Biochemist: The target is the TnpV protein of Enterococcus faecalis: MNLTYKENEDGVLIPQLAYPDNEPLGRFGTIALDRLEEKSKGRYTAMLMKGTLMTYGHQIEEKMNQRISELETLFEEQQPLTREQQMDTMTAWKIREQFRQQAIEVAMKEIIG

The starting minibinder is: SDDDPFGSEAEDQALFERFKARQFRMLTQELGMSPDEAWRMVERQIDEMVRRARAHRSGDAAARRARRQ

The two are predicted to dock like this:
């Protein structure tokens, strides 16, 4: 591991990490990185030094979005909207939003924990 | 799992421990710090690295949103 160092105002040598230009994380990628830091500062720091931290966050973001979509489809297949519900735009939106919130909860527990 | 594309937790933890040991040796042997001072400095170094990474991550997201407006 080849790191360069710069002294800060307190005399501490701080590794100069390269921060490649990355697309920003969404909600789930941000949560995943926060939880990785909470669970294991060592692993978080190691990934930061290796330059793989943002890639990890993006992969979790993608897995979450894909799983949420799968679960939303599954929930609607199990409980299809009635014709009256489909014709009422506000009601249909509320029901699908409930499926989405349920899907988020399940996916969060499965993927992020 | 062992097939994690980001390496094993054990390998990452070992990398982290080697980094701390290297910094500790430098601080005590080259800069003459006591062991207690050196360990506090290593922890401050790690905290600063994490803080800067979070700030970069947040600043980059804000800059990208600004470009879209």
């Amino acid at each position: 591991m080849n790191l360069t160092y710069k002294e800060n105002e307190d005399g501490v040598l701080i590794p100069q990490l390269a921060y490649p230009d990355n697309e920003p994380l969404g909600r789930f990628g941000t949560i995943a990185l926060d939880r990785l830091e909470e669970k294991s500062k060592g692993r978080y720091t190691a990934m930061l030094m290796k330059g793989t931290l943002m890639t990890y966050g993006h992969q979790i973001e993608e897995k979450m979005n894909q799983r949420i979509s799968e679960l939303e489809t599954l929930f609607e297949e199990q409980q299809p909207l009635t014709r009256e519900q489909q014709m009422d735009t506000m009601t249909a939106w509320k029901i699908r939003e409930q499926f989405r919130q349920q899907a988020i909860e399940v996916a969060m527990k499965e993927i992020i924990g | 799992s062992d097939d994690d594309p980001f390496g094993s937790e054990a390998e990452d933890q070992a990398l982290f421990e080697r980094f701390k040991a290297r910094q500790f040796r430098m601080l005590t042997q080259e800069l003459g710090m006591s062991p207690d001072e050196a360990w506090r400095m290593v922890e401050r170094q790690i905290d600063e690295m994490v803080r800067r990474a979070r700030a970069h991550r947040s600043g980059d997201a804000a800059a990208r949103r600004a470009r879209r407006q």

Structural biologist: Every structure and change in binding here is predicted, not measured.

Biochemist: The first step is Q23E/R57Y. Binder Q23, in helix 1, hydrogen-bonds to target Y5. Binder R57, in helix 2, touches the target's L33 and M54, pairs with its D34 and hydrogen-bonds to its Y44. Does affinity improve?

Structural biologist: Yes, predicted affinity improves, and this becomes the parent. E23 keeps the bond to target Y5. Y57 gives up the salt bridge, retains the other contacts and adds target L25. An aromatic ring plausibly suits this hydrophobic patch, though either edit could be responsible.

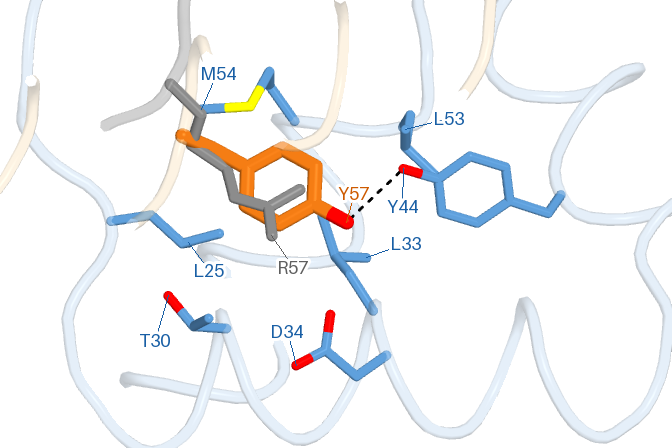
R57Y, with the old side chain gray, the new one orange, and target residues including L25, L33, Y44 and M54 blue. The close-ups each come from a single predicted structure, whose polar contacts are dashed; the text follows the consensus of the predictions, so the two can differ.

Biochemist: Binder R44, in helix 2, only grazes target V12. Is binding enhanced by R44W?

Structural biologist: No, it is essentially unaltered in the prediction, so the parent stays. The tryptophan rests against target I14, but contacts come and go elsewhere, perhaps cancelling any benefit.

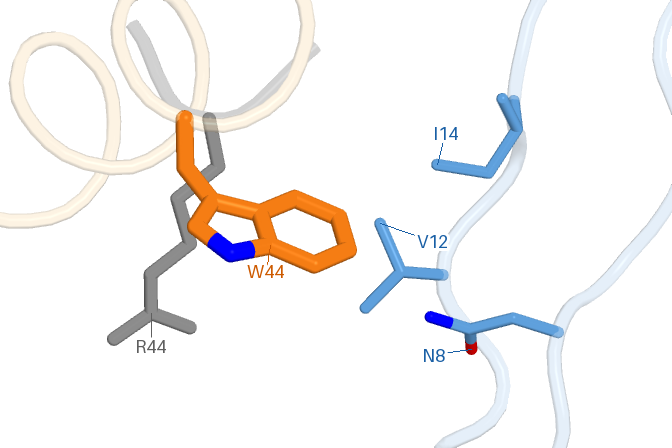
R44W beside target N8, V12 and I14.

Biochemist: Next is R22H/I46K/D47E/Y57S. Binder R22 bonds to the backbone of target M1, binder I46 and D47 both engage target K41, and binder Y57 occupies the hydrophobic patch. Should this combination be avoided?

Structural biologist: Yes, predicted binding drops sharply, and no reliable bound arrangement emerges. Losing the tyrosine ring or putting a lysine beside target K41 could each hurt, but that is inference from chemistry alone.

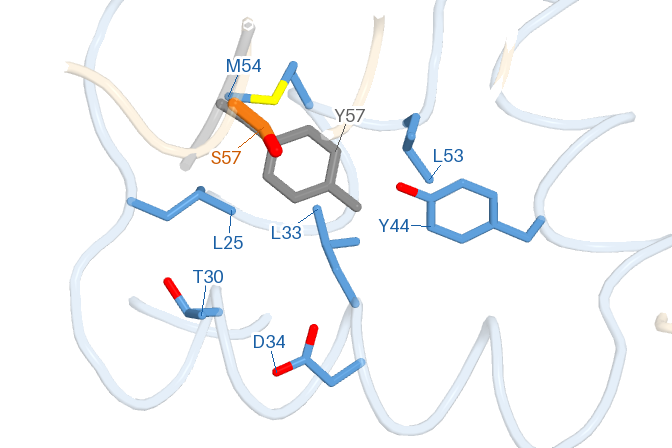
Y57S with target L25, L33, Y44 and M54.

Biochemist: In the binder's opening loop, F6 nestles among target M47, T52, T55, Y56 and Q59, and G7's backbone bonds to target R43. In helix 2, A53 touches target L48, and H56 target Y19. Is F6N/G7L/A53K/H56Y favourable or unfavourable?

Structural biologist: Strongly unfavourable, as modelled. K53 reaches target L48, L53 and M54, and binder Y56 bonds to target N22, but neither loop position holds a stable contact. Losing the phenylalanine anchor is a likely cause, though it isn't isolated.

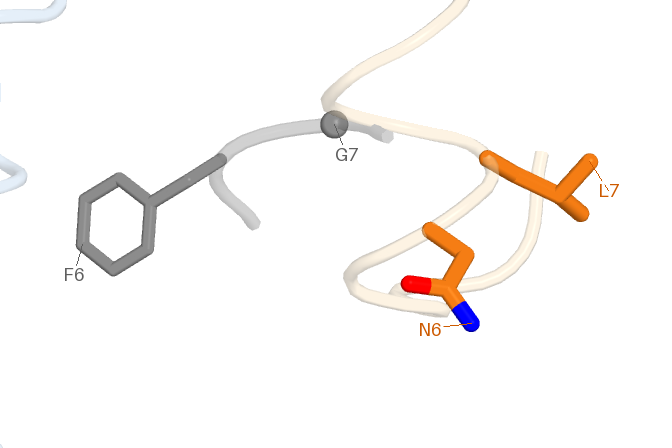
F6N/G7L, with the old binder laid onto the new pose and no target residue near enough to draw.

Biochemist: Binder E48 lies against target I14, and binder Y57 meets target L25, L33, Y44 and M54. Is binding better after E48L/Y57M, or not?

Structural biologist: It's predicted to be worse. L48 covers target V12 and I14, while M57 gains target L53 but loses target L25 and the bond to target Y44. Hydrophobicity alone may not replace tyrosine's ring and hydroxyl, although E48L could also contribute.

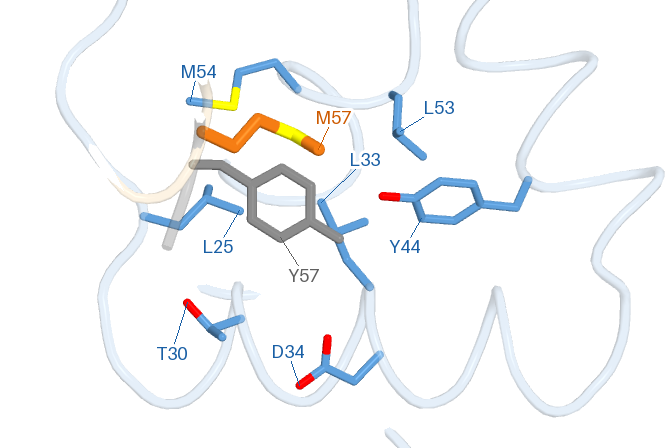
Y57M among target L25, L33, Y44, L53 and M54.

Biochemist: Could you tell me whether R22Y improves affinity? It replaces the helix 1 arginine bonded to the backbone of target M1.

Structural biologist: No, computed affinity is steady, and the parent is retained. The tyrosine merely brushes target Y5, while binder F19 picks up target M1. The arginine's hydrogen bond seems dispensable.

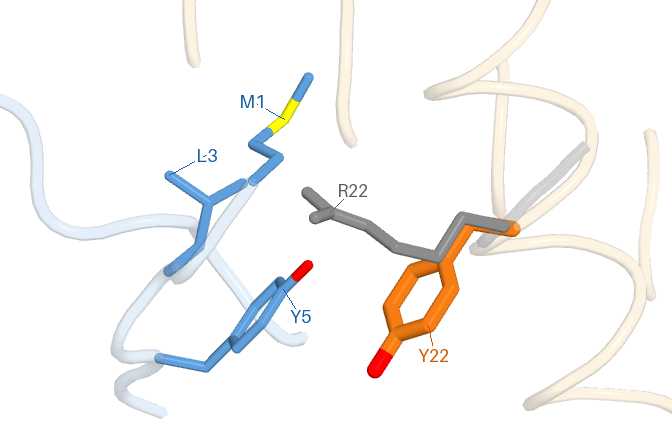
R22Y near target M1, L3 and Y5.

Biochemist: Binder L15 touches target A46, M49 and K50, and binder F19 touches target L3, P15 and M49. Binder Q45 bonds to the backbone of target L13, while binder S58 has no regular partner. Does L15F/F19M/Q45L/S58A enhance binding?

Structural biologist: No, predicted binding is diminished. F15 adds target M1, but M19 keeps only target M49. L45 meets target V12 and I14 without the hydrogen bond, and A58 stays free. The lost ring and amide may outweigh the added packing.

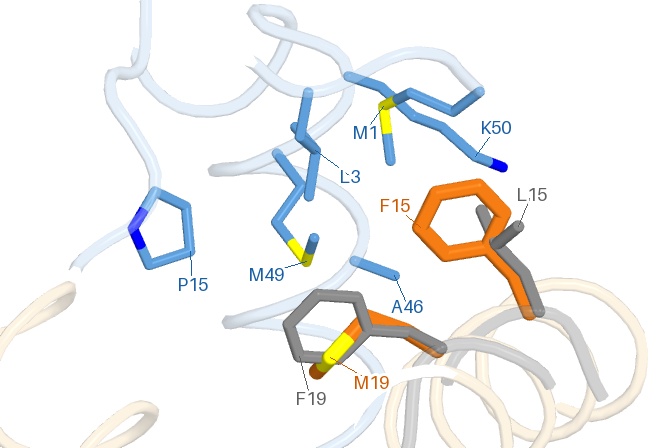
L15F/F19M with target M1, L3, P15, A46, M49 and K50.

Biochemist: Binder E9, in helix 1, leans on target R43, and binder M49, in helix 2, on the target's P15 and M49. Should E9T/M49V be avoided?

Structural biologist: Yes, modelled binding drops. T9 hardly reaches target R43, and V49 retains only target P15. Binder Y57 also trades away its contacts with target L25, L33 and Y44. These shorter, beta-branched residues may fill the interface poorly, and they generally suit helices less well.

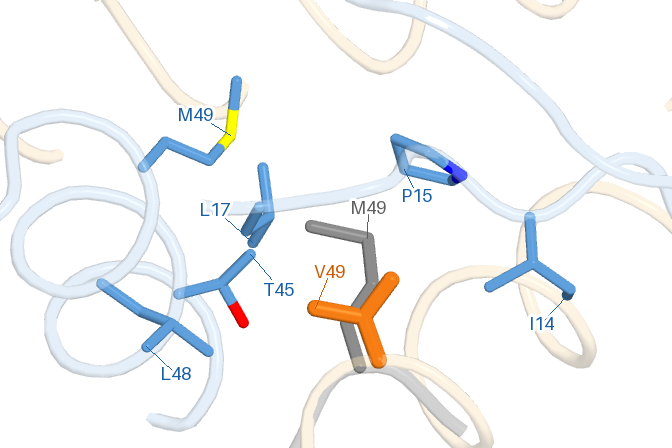
Binder M49V amid target residues including P15, L48 and M49.

Biochemist: Binder V50, in helix 2, sits against target Y44. State whether V50H is favourable or unfavourable.

Structural biologist: Favourable in the prediction, and it becomes the parent. Histidine still touches the target's Y44, adds packing with its E37 and K41, and hydrogen-bonds to its E37 and T45. A polar ring probably satisfies this partly polar site better than valine, despite some lost bonds elsewhere.

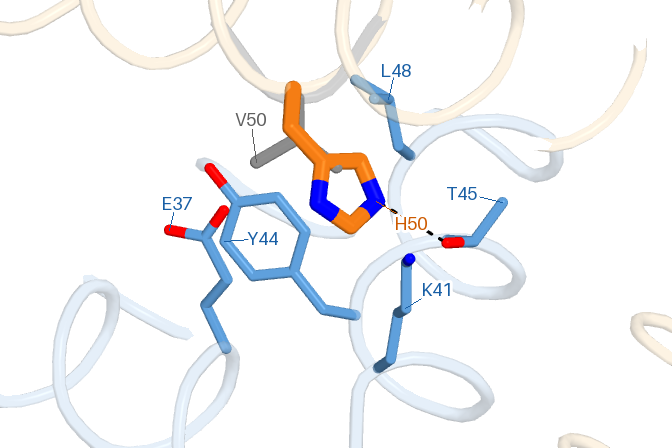
V50H among target E37, K41, Y44, T45 and L48.

Biochemist: Further along that helix, binder S58 makes no lasting contact. Is binding better after S58R?

Structural biologist: Not better; the prediction is about unchanged, so the parent stands. R58 forms a salt bridge with target D34, and binder Y57 gains a backbone bond to target L25. The cost of taking charges out of water may offset the gain.

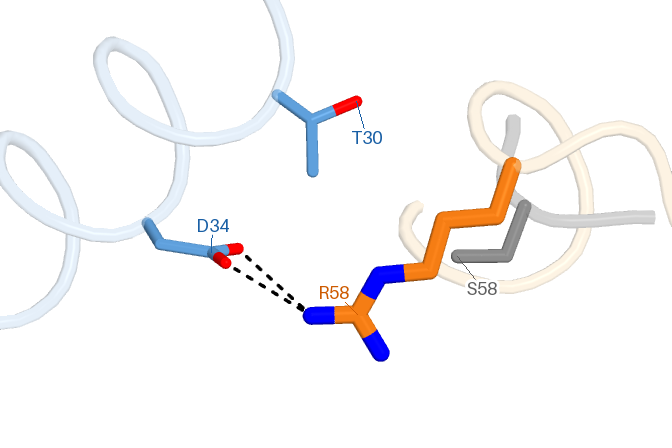
S58R beside target T30 and D34.

Biochemist: Now D12N/R22Q/H56Y/S58R. Binder D12, in helix 1, pairs with target R43 and K50, and binder R22 now bonds to target Y5. Binder H56 meets target Y19 and N22, and S58 is unengaged. Can you tell me whether affinity improves?

Structural biologist: Yes, expected affinity improves, and all four edits enter the parent. N12 keeps its packing and swaps the salt bridges for a hydrogen bond to target K50. Q22 touches and bonds to target M1. Binder Y56 contacts the target's Y19 and M54 and bonds to its P20 backbone, while R58 pairs with target D34. S58R alone is neutral and H56Y also occurs in a losing combination, so I can't credit any one edit.

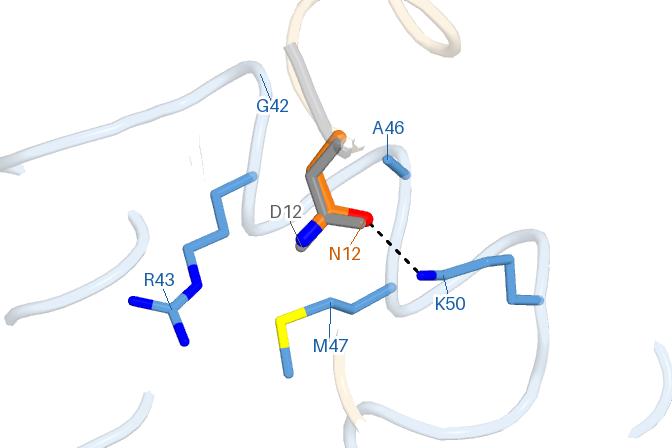
D12N with target residues including R43, A46 and K50.

Biochemist: Binder R64, in helix 3, bonds to the backbone of target N22 and rests on target P24. Is binding enhanced by R64Q?

Structural biologist: No, computed binding is diminished. Glutamine finds no stable partner, and binder Y56 and R67 lose their bonds to the backbone of target P20 and Y19. Arginine's reach may help hold the binder against this target loop.

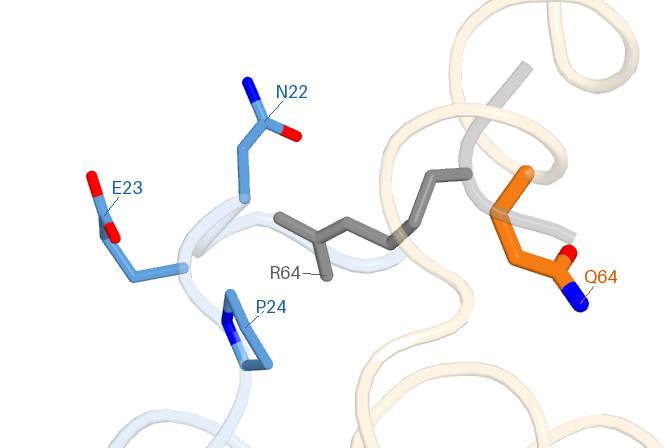
R64Q near target N22, E23 and P24.

Biochemist: Should R64F be avoided? It puts a ring in place of that same arginine at target N22 and P24.

Structural biologist: Yes, binding is predicted to drop. Phenylalanine doesn't settle on the target, and binder R67 lets go of target Y19 and D21. Bulk apparently can't substitute for a long, charged hydrogen-bond donor.

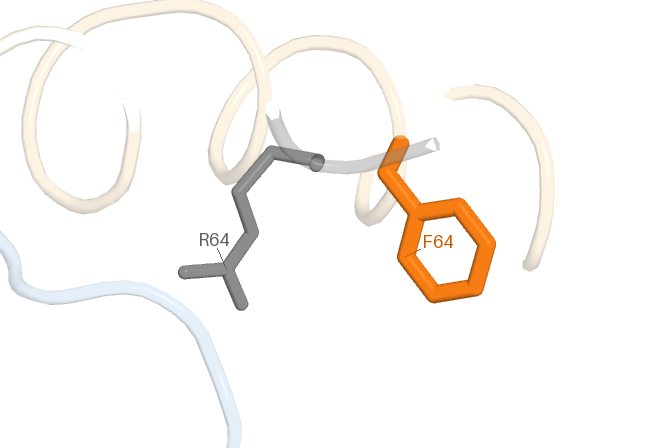
R64F, with the old binder overlaid on the new pose and no target residue within drawing range.

Biochemist: In this parent, binder D47 in helix 2 only skims target K41. Is D47Y favourable or unfavourable?

Structural biologist: Neither; it looks neutral in the model and isn't kept. The tyrosine makes no persistent contact, so this position probably contributes little here.

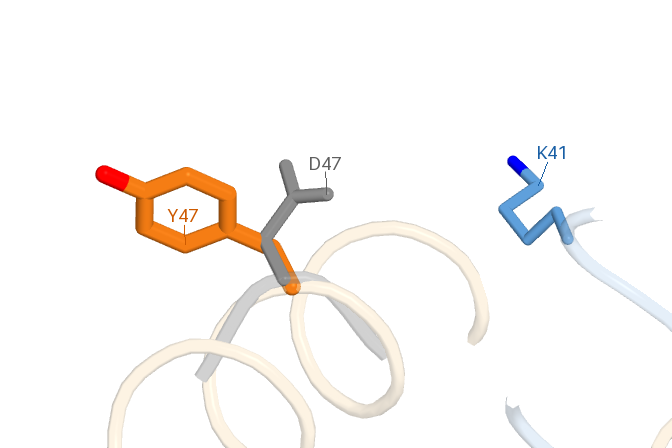
D47Y with target K41.

Biochemist: Binder F6 sits in the patch around target M47 and Y56, and binder M49 against target P15 and M49. Is binding better after F6N/M49F, or not?

Structural biologist: It's predicted to be far worse, with no trustworthy placement from which to read contacts. Both steps containing F6N fare very badly, which casts suspicion on it, but a rigid ring at binder position 49 might also crowd the interface.

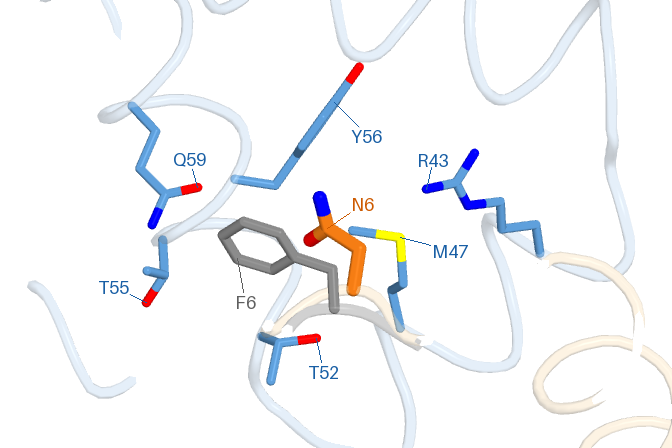
F6N with target residues including M47, T52, T55, Y56 and Q59.

Biochemist: R58S restores serine where the binder's arginine pairs with target D34. Does that improve affinity?

Structural biologist: No, predicted affinity drops. The salt bridge goes, along with bonds from binder Y56, Y57 and R64 to the target's backbone. Since adding this arginine is neutral in an earlier parent, its value seems to depend on the accompanying edits.

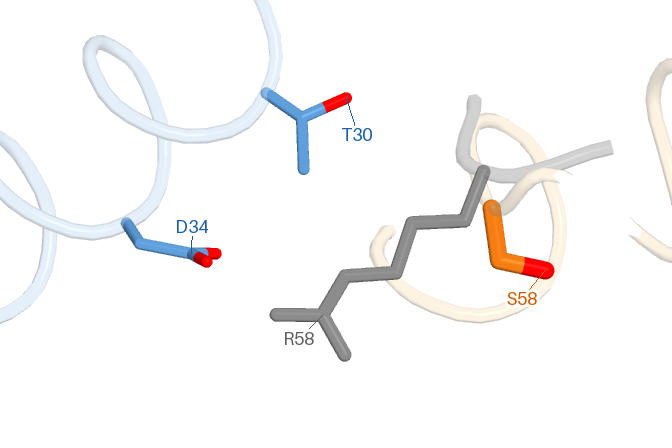
R58S beside target T30 and D34.

Biochemist: Binder E23 hydrogen-bonds to target Y5, and binder R54, in helix 2, forms a salt bridge with target E37. Is binding enhanced by E23L/R54Y?

Structural biologist: No, it is greatly diminished in the prediction. L23 still touches target Y5 but cannot bond to it, and Y54 makes only glancing contact with target D34. Losing those polar links is a plausible cause, though their shares can't be separated.

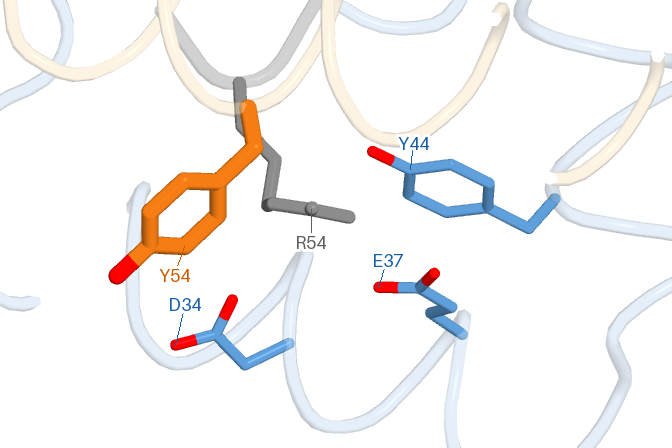
R54Y near target D34, E37 and Y44.

Biochemist: Which design comes out best overall?

Structural biologist: The parent carrying D12N/R22Q/Q23E/V50H/H56Y/R57Y/S58R, predicted to bind far better than the start: SDDDPFGSEAENQALFERFKAQEFRMLTQELGMSPDEAWRMVERQIDEMHRRARAYYRGDAAARRARRQ

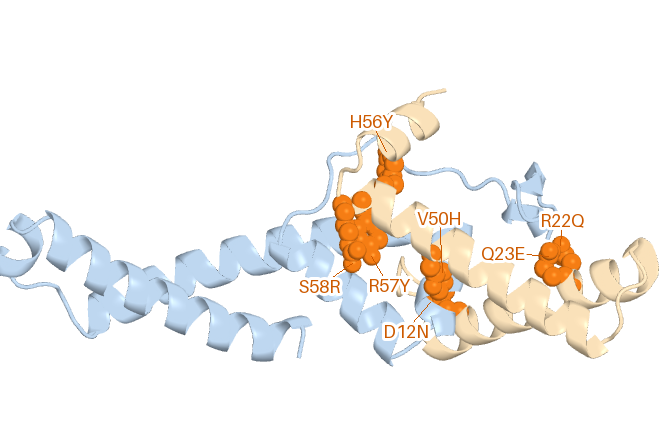
The final complex, with the target pale blue, the binder pale orange and the changed side chains as orange spheres.

Biochemist: What does this target want from a binder?

Structural biologist: The predictions favour hydrophobic anchors bordered by hydrogen bonds. On the binder, F6 covers the patch around target M47, F19 and M49 meet target P15 and M49, and Y57 sits by target L25, L33 and M54 while bonding to target Y44. Single edits give the clearest support to three binder positions: histidine at 50, bonding to target E37 and T45; arginine at 64, reaching the backbone of target N22; and, in the final setting, arginine at 58, facing target D34.

Combined edits suggest keeping the binder's polar E23, Q45 and R54, and retaining N12, Q22 and Y56 as a group. They argue against shrinking the anchors or swapping those polar links for hydrophobic side chains. Adding aromatic bulk at binder positions 22, 44 or 47 brings no predicted gain.